Biochemist: The target is a DUF4258 domain-containing protein from Candidatus Giovannonibacteria: MDYELTRHAKERMTERRISEKLLESAILHPNKLLYDEKDKIMFKKLYAGDKRLLIVVAERAKNNLKIITIIDTSKPEEYL

The starting binder is a nanobody: EVQLVESGGGLVQAGGSLRLSCVASGIDISKNVLAWYRQPPGNERDWVATILGGDLSYADSVKGRFTVSRDNAKNTLYLQMNSLEPEDTATYYCWDYNVPIWGQGTLVTVSS

A model of the two together, with the target as the first chain:
Amino acid sequence: MDYELTRHAKERMTERRISEKLLESAILHPNKLLYDEKDKIMFKKLYAGDKRLLIVVAERAKNNLKIITIIDTSKPEEYL
Amino acid sequence: EVQLVESGGGLVQAGGSLRLSCVASGIDISKNVLAWYRQPPGNERDWVATILGGDLSYADSVKGRFTVSRDNAKNTLYLQMNSLEPEDTATYYCWDYNVPIWGQGTLVTVSS
């Protein structure tokens, strides 16, 4: 699935030092995936030895995925 | 039954402020990814803001003017809107990514 980053999502990834490789891993191999019937989707990926959780908030478009924002937390048990 | 109910919309002059509320029932929203979206007349729903814990995100168009917050004791999500502009006119919706579920919306009209 192709994806594009919003300006906000790019800035957030830089601020939180999240690589595109990790983002792609979350999209392709999430630990958890939640979505509505239309276009809203959330990917959750454990990383850093399962000590951190990346949450990717996105919208599905025709042929790709628009990344709205990311959330990075050290409390995976609370938020997975 | 799970519900999100928005309130606080209304008519306000440009430069004014409003505070929107989204009260959740039937679910505990404290650990969920919550968002505000808005739908201007004749347009699609646009993302406004997202909150999880202390992590807040805003669309560029509202950054610095709008603040999202949550009161876990009241199971309520808020949107404080300051320095309102006519372009902020829309129906505002509360969204919970985890359920998932939408609220029914509250209309905000900003007059010049």

With each chain numbered sequentially, rather than by an antibody scheme, where do they meet?

Structural biologist: All structures and outcomes here are predicted; nothing is measured. The target's strands present a hydrophobic patch, M42, I55, V57 and I71, with T69 and K40 nearby, while helical R7, R12 and R16 supply positive charge. All three binder CDRs touch the site, as does some framework.

Biochemist: The first design is L56→K/Y58→G, in CDR2. The L56 backbone hydrogen-bonds to target R12, and Y58 grazes target H8. Does this pair disrupt association?

Structural biologist: No, predicted association is greatly promoted, and this becomes the baseline. K56 and G58 keep those contacts. Binder W47 gains packing on target T69, while binder S57 loses its packing on target H8 and T69 and its hydrogen bond to R12. That hardly explains the gain, and neither edit can be credited alone.

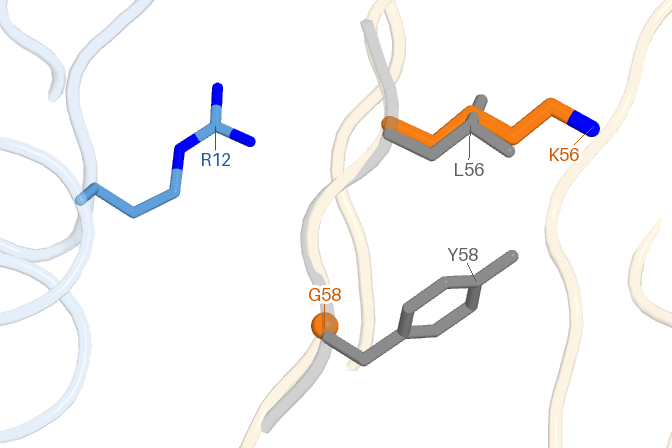
L56→K/Y58→G with target R12; old side chains are gray, new ones orange and target residues blue. Each close-up shows one of several predicted models, with close polar atoms joined by dashes; the text goes by what most predictions agree on, which may be fewer bonds.

Biochemist: In CDR3, Y97 rests against target M42 and V57. Could Y97→F weaken the interaction?

Structural biologist: Yes, it likely weakens it, so tyrosine stays. Phenylalanine keeps both contacts and also touches target K40. The missing hydroxyl may matter, but the contacts don't show why.

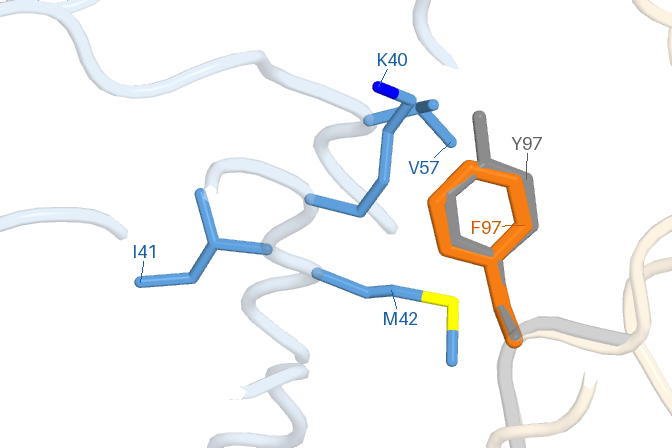
Y97→F with target K40, I41, M42 and V57.

Biochemist: P100, also in CDR3, lies against target D36. Is P100→L a gain-of-affinity edit?

Structural biologist: Yes, predicted affinity improves, and leucine joins the baseline. It meets target Y35 instead, and binder Y97 picks up target K40. An aromatic neighbor plausibly suits a nonpolar side chain better than aspartate does.

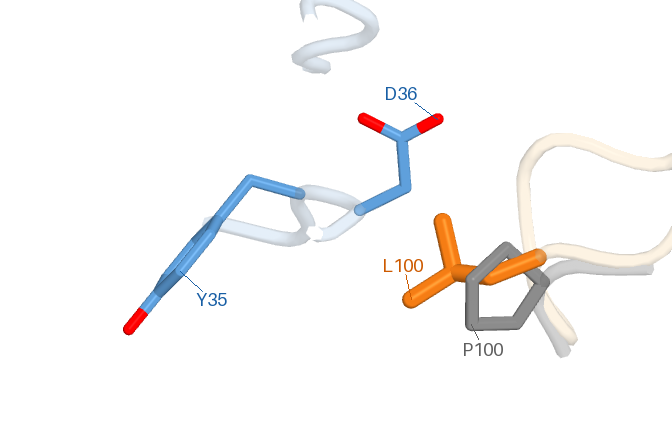
P100→L with target Y35 and D36.

Biochemist: CDR2's S57 now touches target R12 and hydrogen-bonds to T69. Does S57→Y disrupt association?

Structural biologist: Yes, modelled association is severely disrupted, so serine stays. No reliable pose emerges. The ring is probably too bulky for a spot where a short hydroxyl side chain reaches the target's strand.

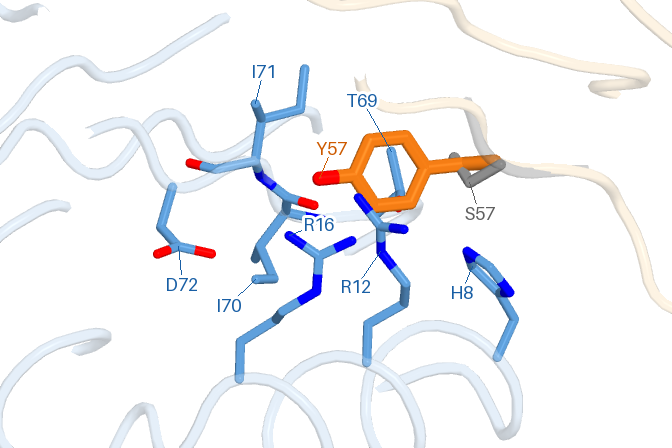
S57→Y laid onto the baseline pose, with target residues including H8, R12, R16 and T69.

Biochemist: Binder Y97 now contacts target K40, M42 and V57. Could Y97→E weaken the interaction?

Structural biologist: Yes, it likely weakens it greatly, and the baseline stands. The binder can't be placed with confidence. Despite the nearby lysine, trading a ring for a carboxylate probably sacrifices packing and puts charge against nonpolar surface.

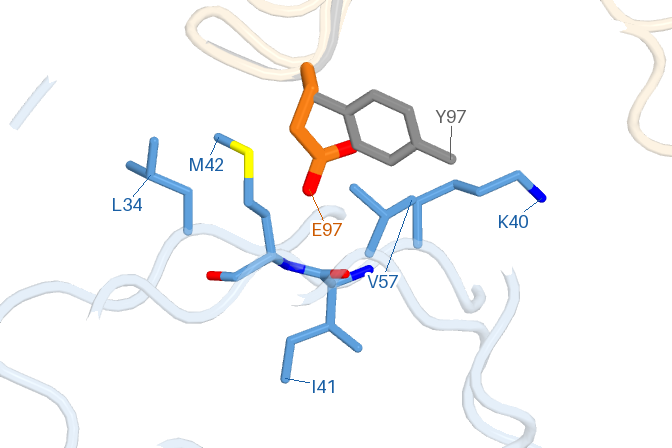
Y97→E laid onto the baseline pose, with target residues including K40, M42 and V57.

Biochemist: V99 in CDR3 has no persistent contact with the target. Is V99→I a gain-of-affinity edit?

Structural biologist: No, computed affinity is essentially unchanged, so valine remains. Isoleucine finds no lasting partner either, so its extra carbon presumably adds nothing to the interface.

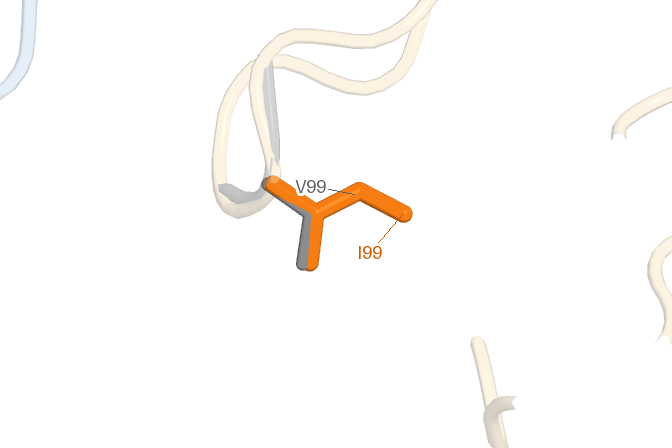
V99→I, with no target residue close enough to draw.

Biochemist: G58 in CDR2 only brushes target H8. Does G58→L disrupt association?

Structural biologist: No, predicted association is about the same, and glycine stays. Leucine also just skims H8. Binder S57 regains its hydrogen bond to target R12 and packing on T69 but stops packing against R12, and binder V33 loses target I55. These shifts may cancel out, and glycine itself seems unnecessary here.

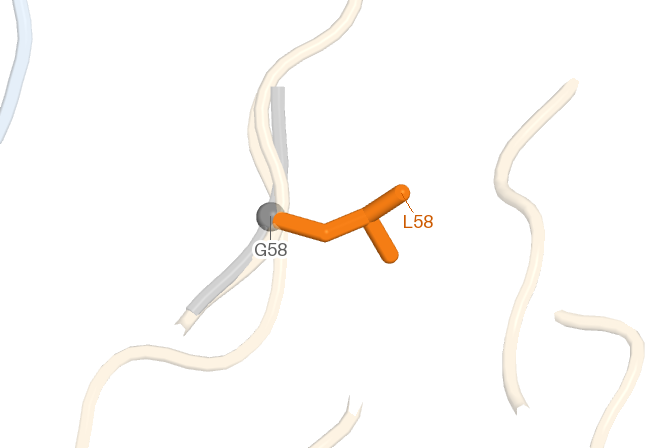
G58→L, with no target residue near enough to show.

Biochemist: Next is G58→P/Y97→V, replacing that glycine beside target H8 and the tyrosine on target K40, M42 and V57. Could the pair weaken the interaction?

Structural biologist: Yes, it is expected to weaken it sharply, and neither edit is kept. There is no dependable pose to inspect. Proline may strain the backbone and valine may fall short of the patch, but their effects can't be separated.

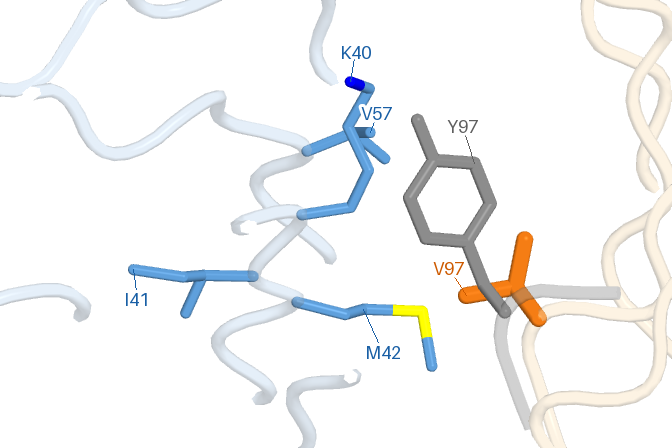
Y97→V with target K40, I41, M42 and V57.

Biochemist: In CDR2, T50 touches target T69, while D55 forms salt bridges with target R12 and R16 and leans on I71. Does T50→D/D55→V bring a gain in affinity?

Structural biologist: No, it greatly reduces predicted affinity, so both are dropped. The binding geometry is uncertain. Valine cannot pair with the arginines, and aspartate at 50 might bury an unpartnered charge; either or both could be responsible.

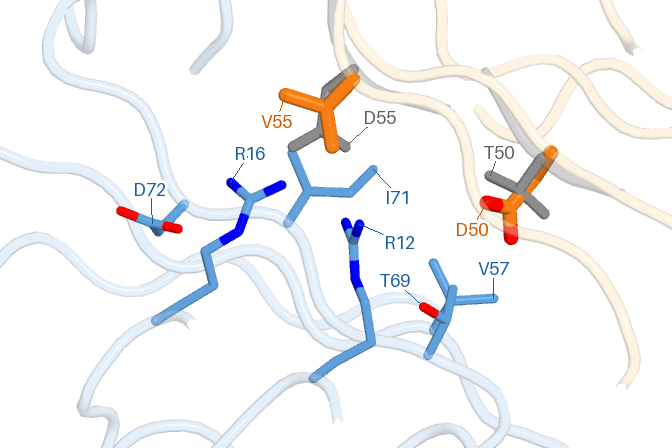
T50→D/D55→V laid onto the baseline pose, with target residues including R12, R16, T69 and I71.

Biochemist: Back to binder S57, against target R12 and hydrogen-bonded to T69. Does S57→R disrupt association?

Structural biologist: Yes, computed association is badly disrupted, and serine is retained. The binder adopts a different pose, with R57 against target H29. As with tyrosine, size is a likely problem, perhaps compounded by repulsion from target R12.

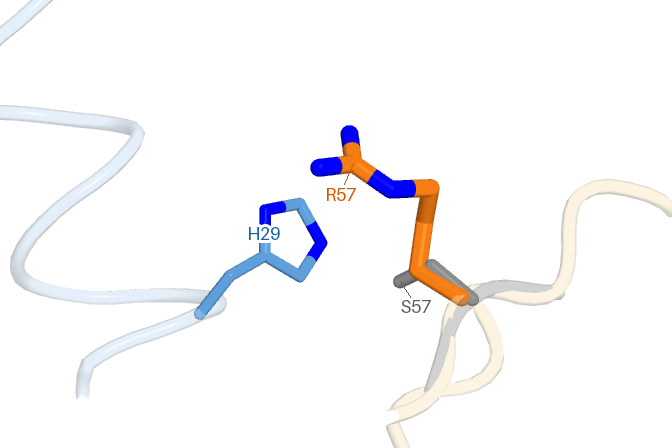
S57→R with target H29, the baseline binder laid onto the variant's pose.

Biochemist: N98 in CDR3 makes only glancing contact with target L34, M42 and K44. Could N98→D weaken the interaction?

Structural biologist: Unlikely; it is predicted to strengthen it, and the edit enters the baseline. D98 forms a salt bridge with target K44. Binder L100 also gains target L34, while binder Y97 lets go of target K40. The benefit probably comes from placing a complementary charge beside the lysine with almost no change in size.

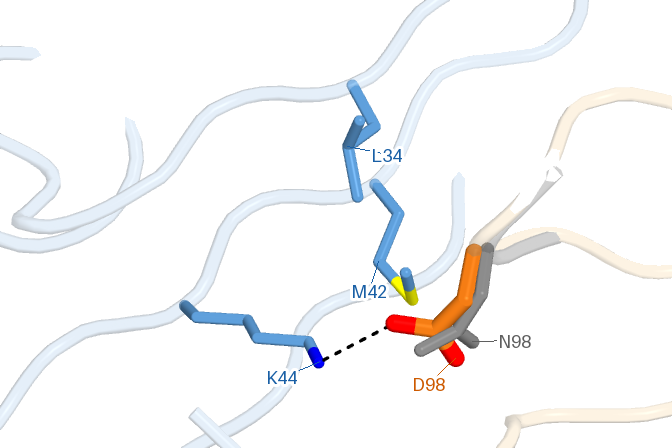
N98→D with target L34, M42 and K44.

Biochemist: That leaves binder Y97 on target M42 and V57. Is Y97→R a gain-of-affinity edit?

Structural biologist: No, modelled affinity falls steeply, so tyrosine stays. No convincing pose is found. Both charges have now fared poorly here, and phenylalanine less poorly, which suggests this patch prefers an uncharged aromatic ring.

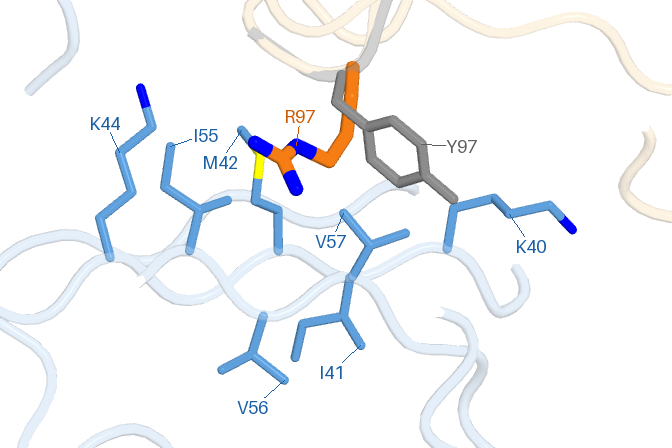
Y97→R laid onto the baseline pose, with target residues including K40, M42, K44 and V57.

Biochemist: In CDR1, V33 nestles against target M42, I55 and I71. Does V33→I disrupt association?

Structural biologist: Yes, predicted association is strongly disrupted, and the edit is discarded. Isoleucine keeps M42 and I55 but loses I71, and binder T50 comes off target T69. The fit may be so close that one added carbon displaces neighboring contacts.

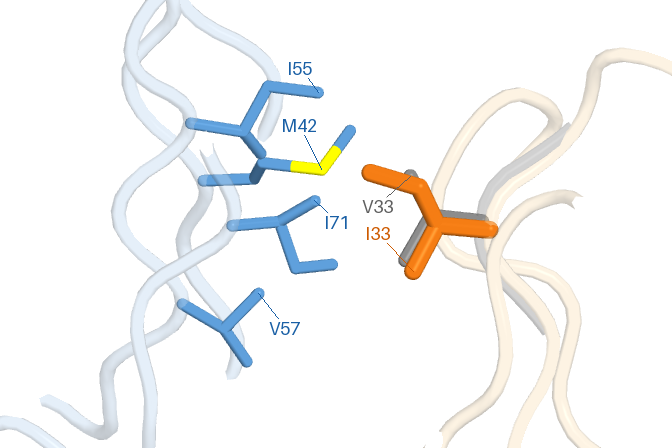
V33→I with target M42, I55, V57 and I71.

Biochemist: V33→W/D55→I changes that same valine on the hydrophobic patch, plus the aspartate that pairs with target R12 and R16 and touches I71. Could this weaken the interaction?

Structural biologist: Yes, a large weakening is expected, and the baseline holds. The pose is too uncertain to assign contacts. Tryptophan could crowd the patch and isoleucine cannot form salt bridges, but this design doesn't isolate either cost.

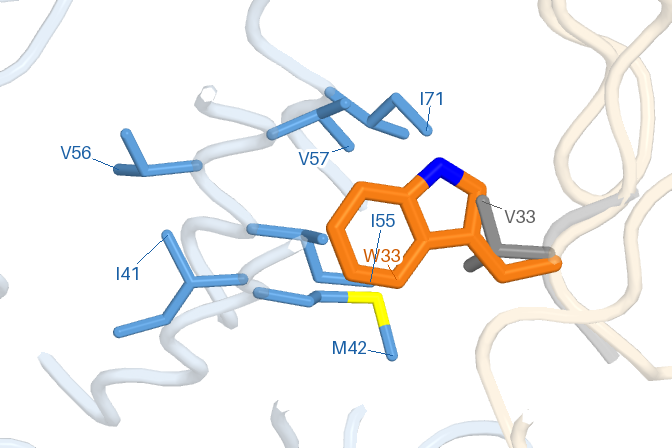
V33→W laid onto the baseline pose, with target residues including M42, I55, V57 and I71.

Biochemist: Starting again from binder V33 on target M42, I55 and I71, is V33→L a gain-of-affinity edit?

Structural biologist: No, it reduces computed affinity, though less than isoleucine does, and valine stays. Leucine holds M42 and I71 but loses I55. Binder T50 and L52 also lose target T69 and I71, respectively. Again, extra bulk seems to unsettle the surrounding packing.

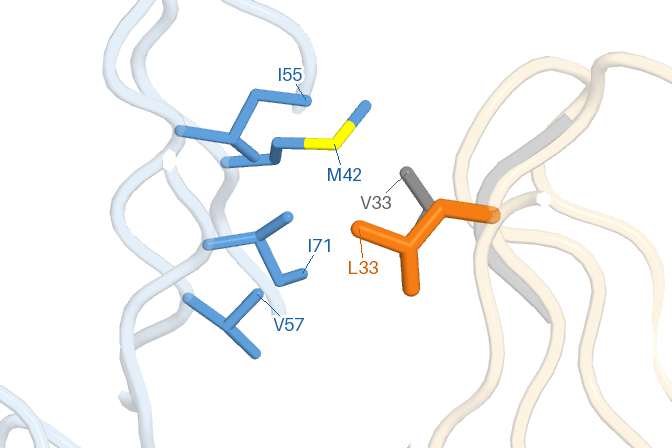
V33→L with target M42, I55, V57 and I71.

Biochemist: CDR3's L100 sits against target L34 and Y35. Does L100→I disrupt association?

Structural biologist: No, modelled association is essentially unaffected, and leucine remains. Isoleucine keeps both contacts and adds target D36. This spot apparently accepts either branching pattern.

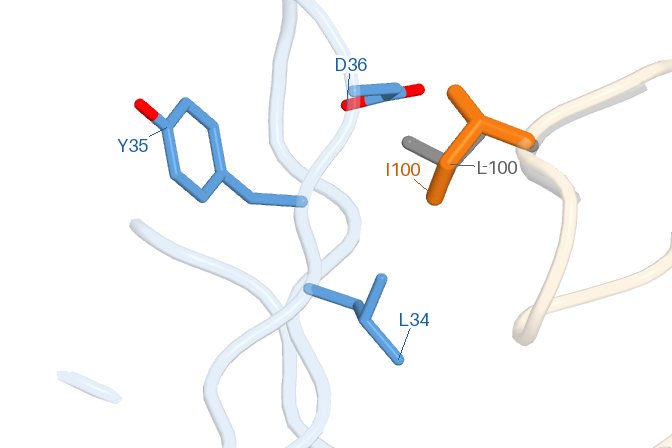
L100→I with target L34, Y35 and D36.

Biochemist: Which design is best overall?

Structural biologist: The one carrying L56→K/Y58→G/N98→D/P100→L. It has a confidently modelled interface and is predicted to bind far better than the starting nanobody: EVQLVESGGGLVQAGGSLRLSCVASGIDISKNVLAWYRQPPGNERDWVATILGGDKSGADSVKGRFTVSRDNAKNTLYLQMNSLEPEDTATYYCWDYDVLIWGQGTLVTVSS

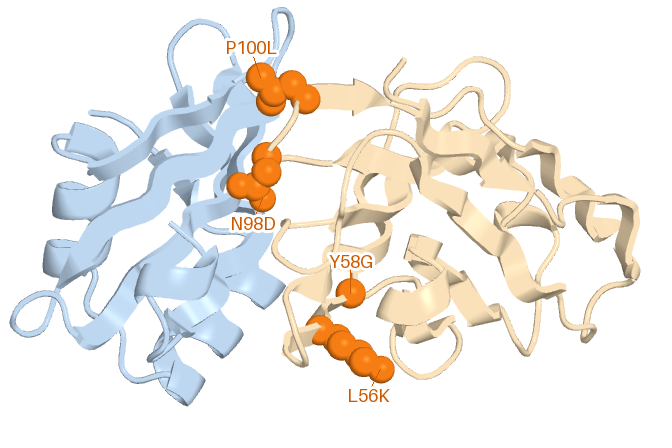
The whole final complex, target pale blue and binder pale orange, with side chains that differ from the start as orange spheres.

Biochemist: So what does this target want from a binder?

Structural biologist: The predictions favor a close fit over the target's M42, I55, V57 and I71, with a compact valine at binder position 33 and tyrosine at 97. They favor a small serine at 57, hydrogen-bonded to target T69, aspartate at 98 opposite target K44, and leucine or isoleucine at 100 against target L34 and Y35. Binder K56 and G58 help when introduced together, although leucine serves about as well at 58.

Binder D55 pairs with target R12 and R16 and looks worth keeping, though it is only ever changed alongside another edit. The framework's Y37 and W102 on target K40, W47 on target H8, I68 and T69, and D60 on target R7 extend the interface, but no edit tests them.

The predictions argue against extra bulk at binder positions 33 and 57, and against either charge at 97. Even conservative swaps carry a predicted cost on the hydrophobic patch, whereas positions 99 and 100 tolerate them.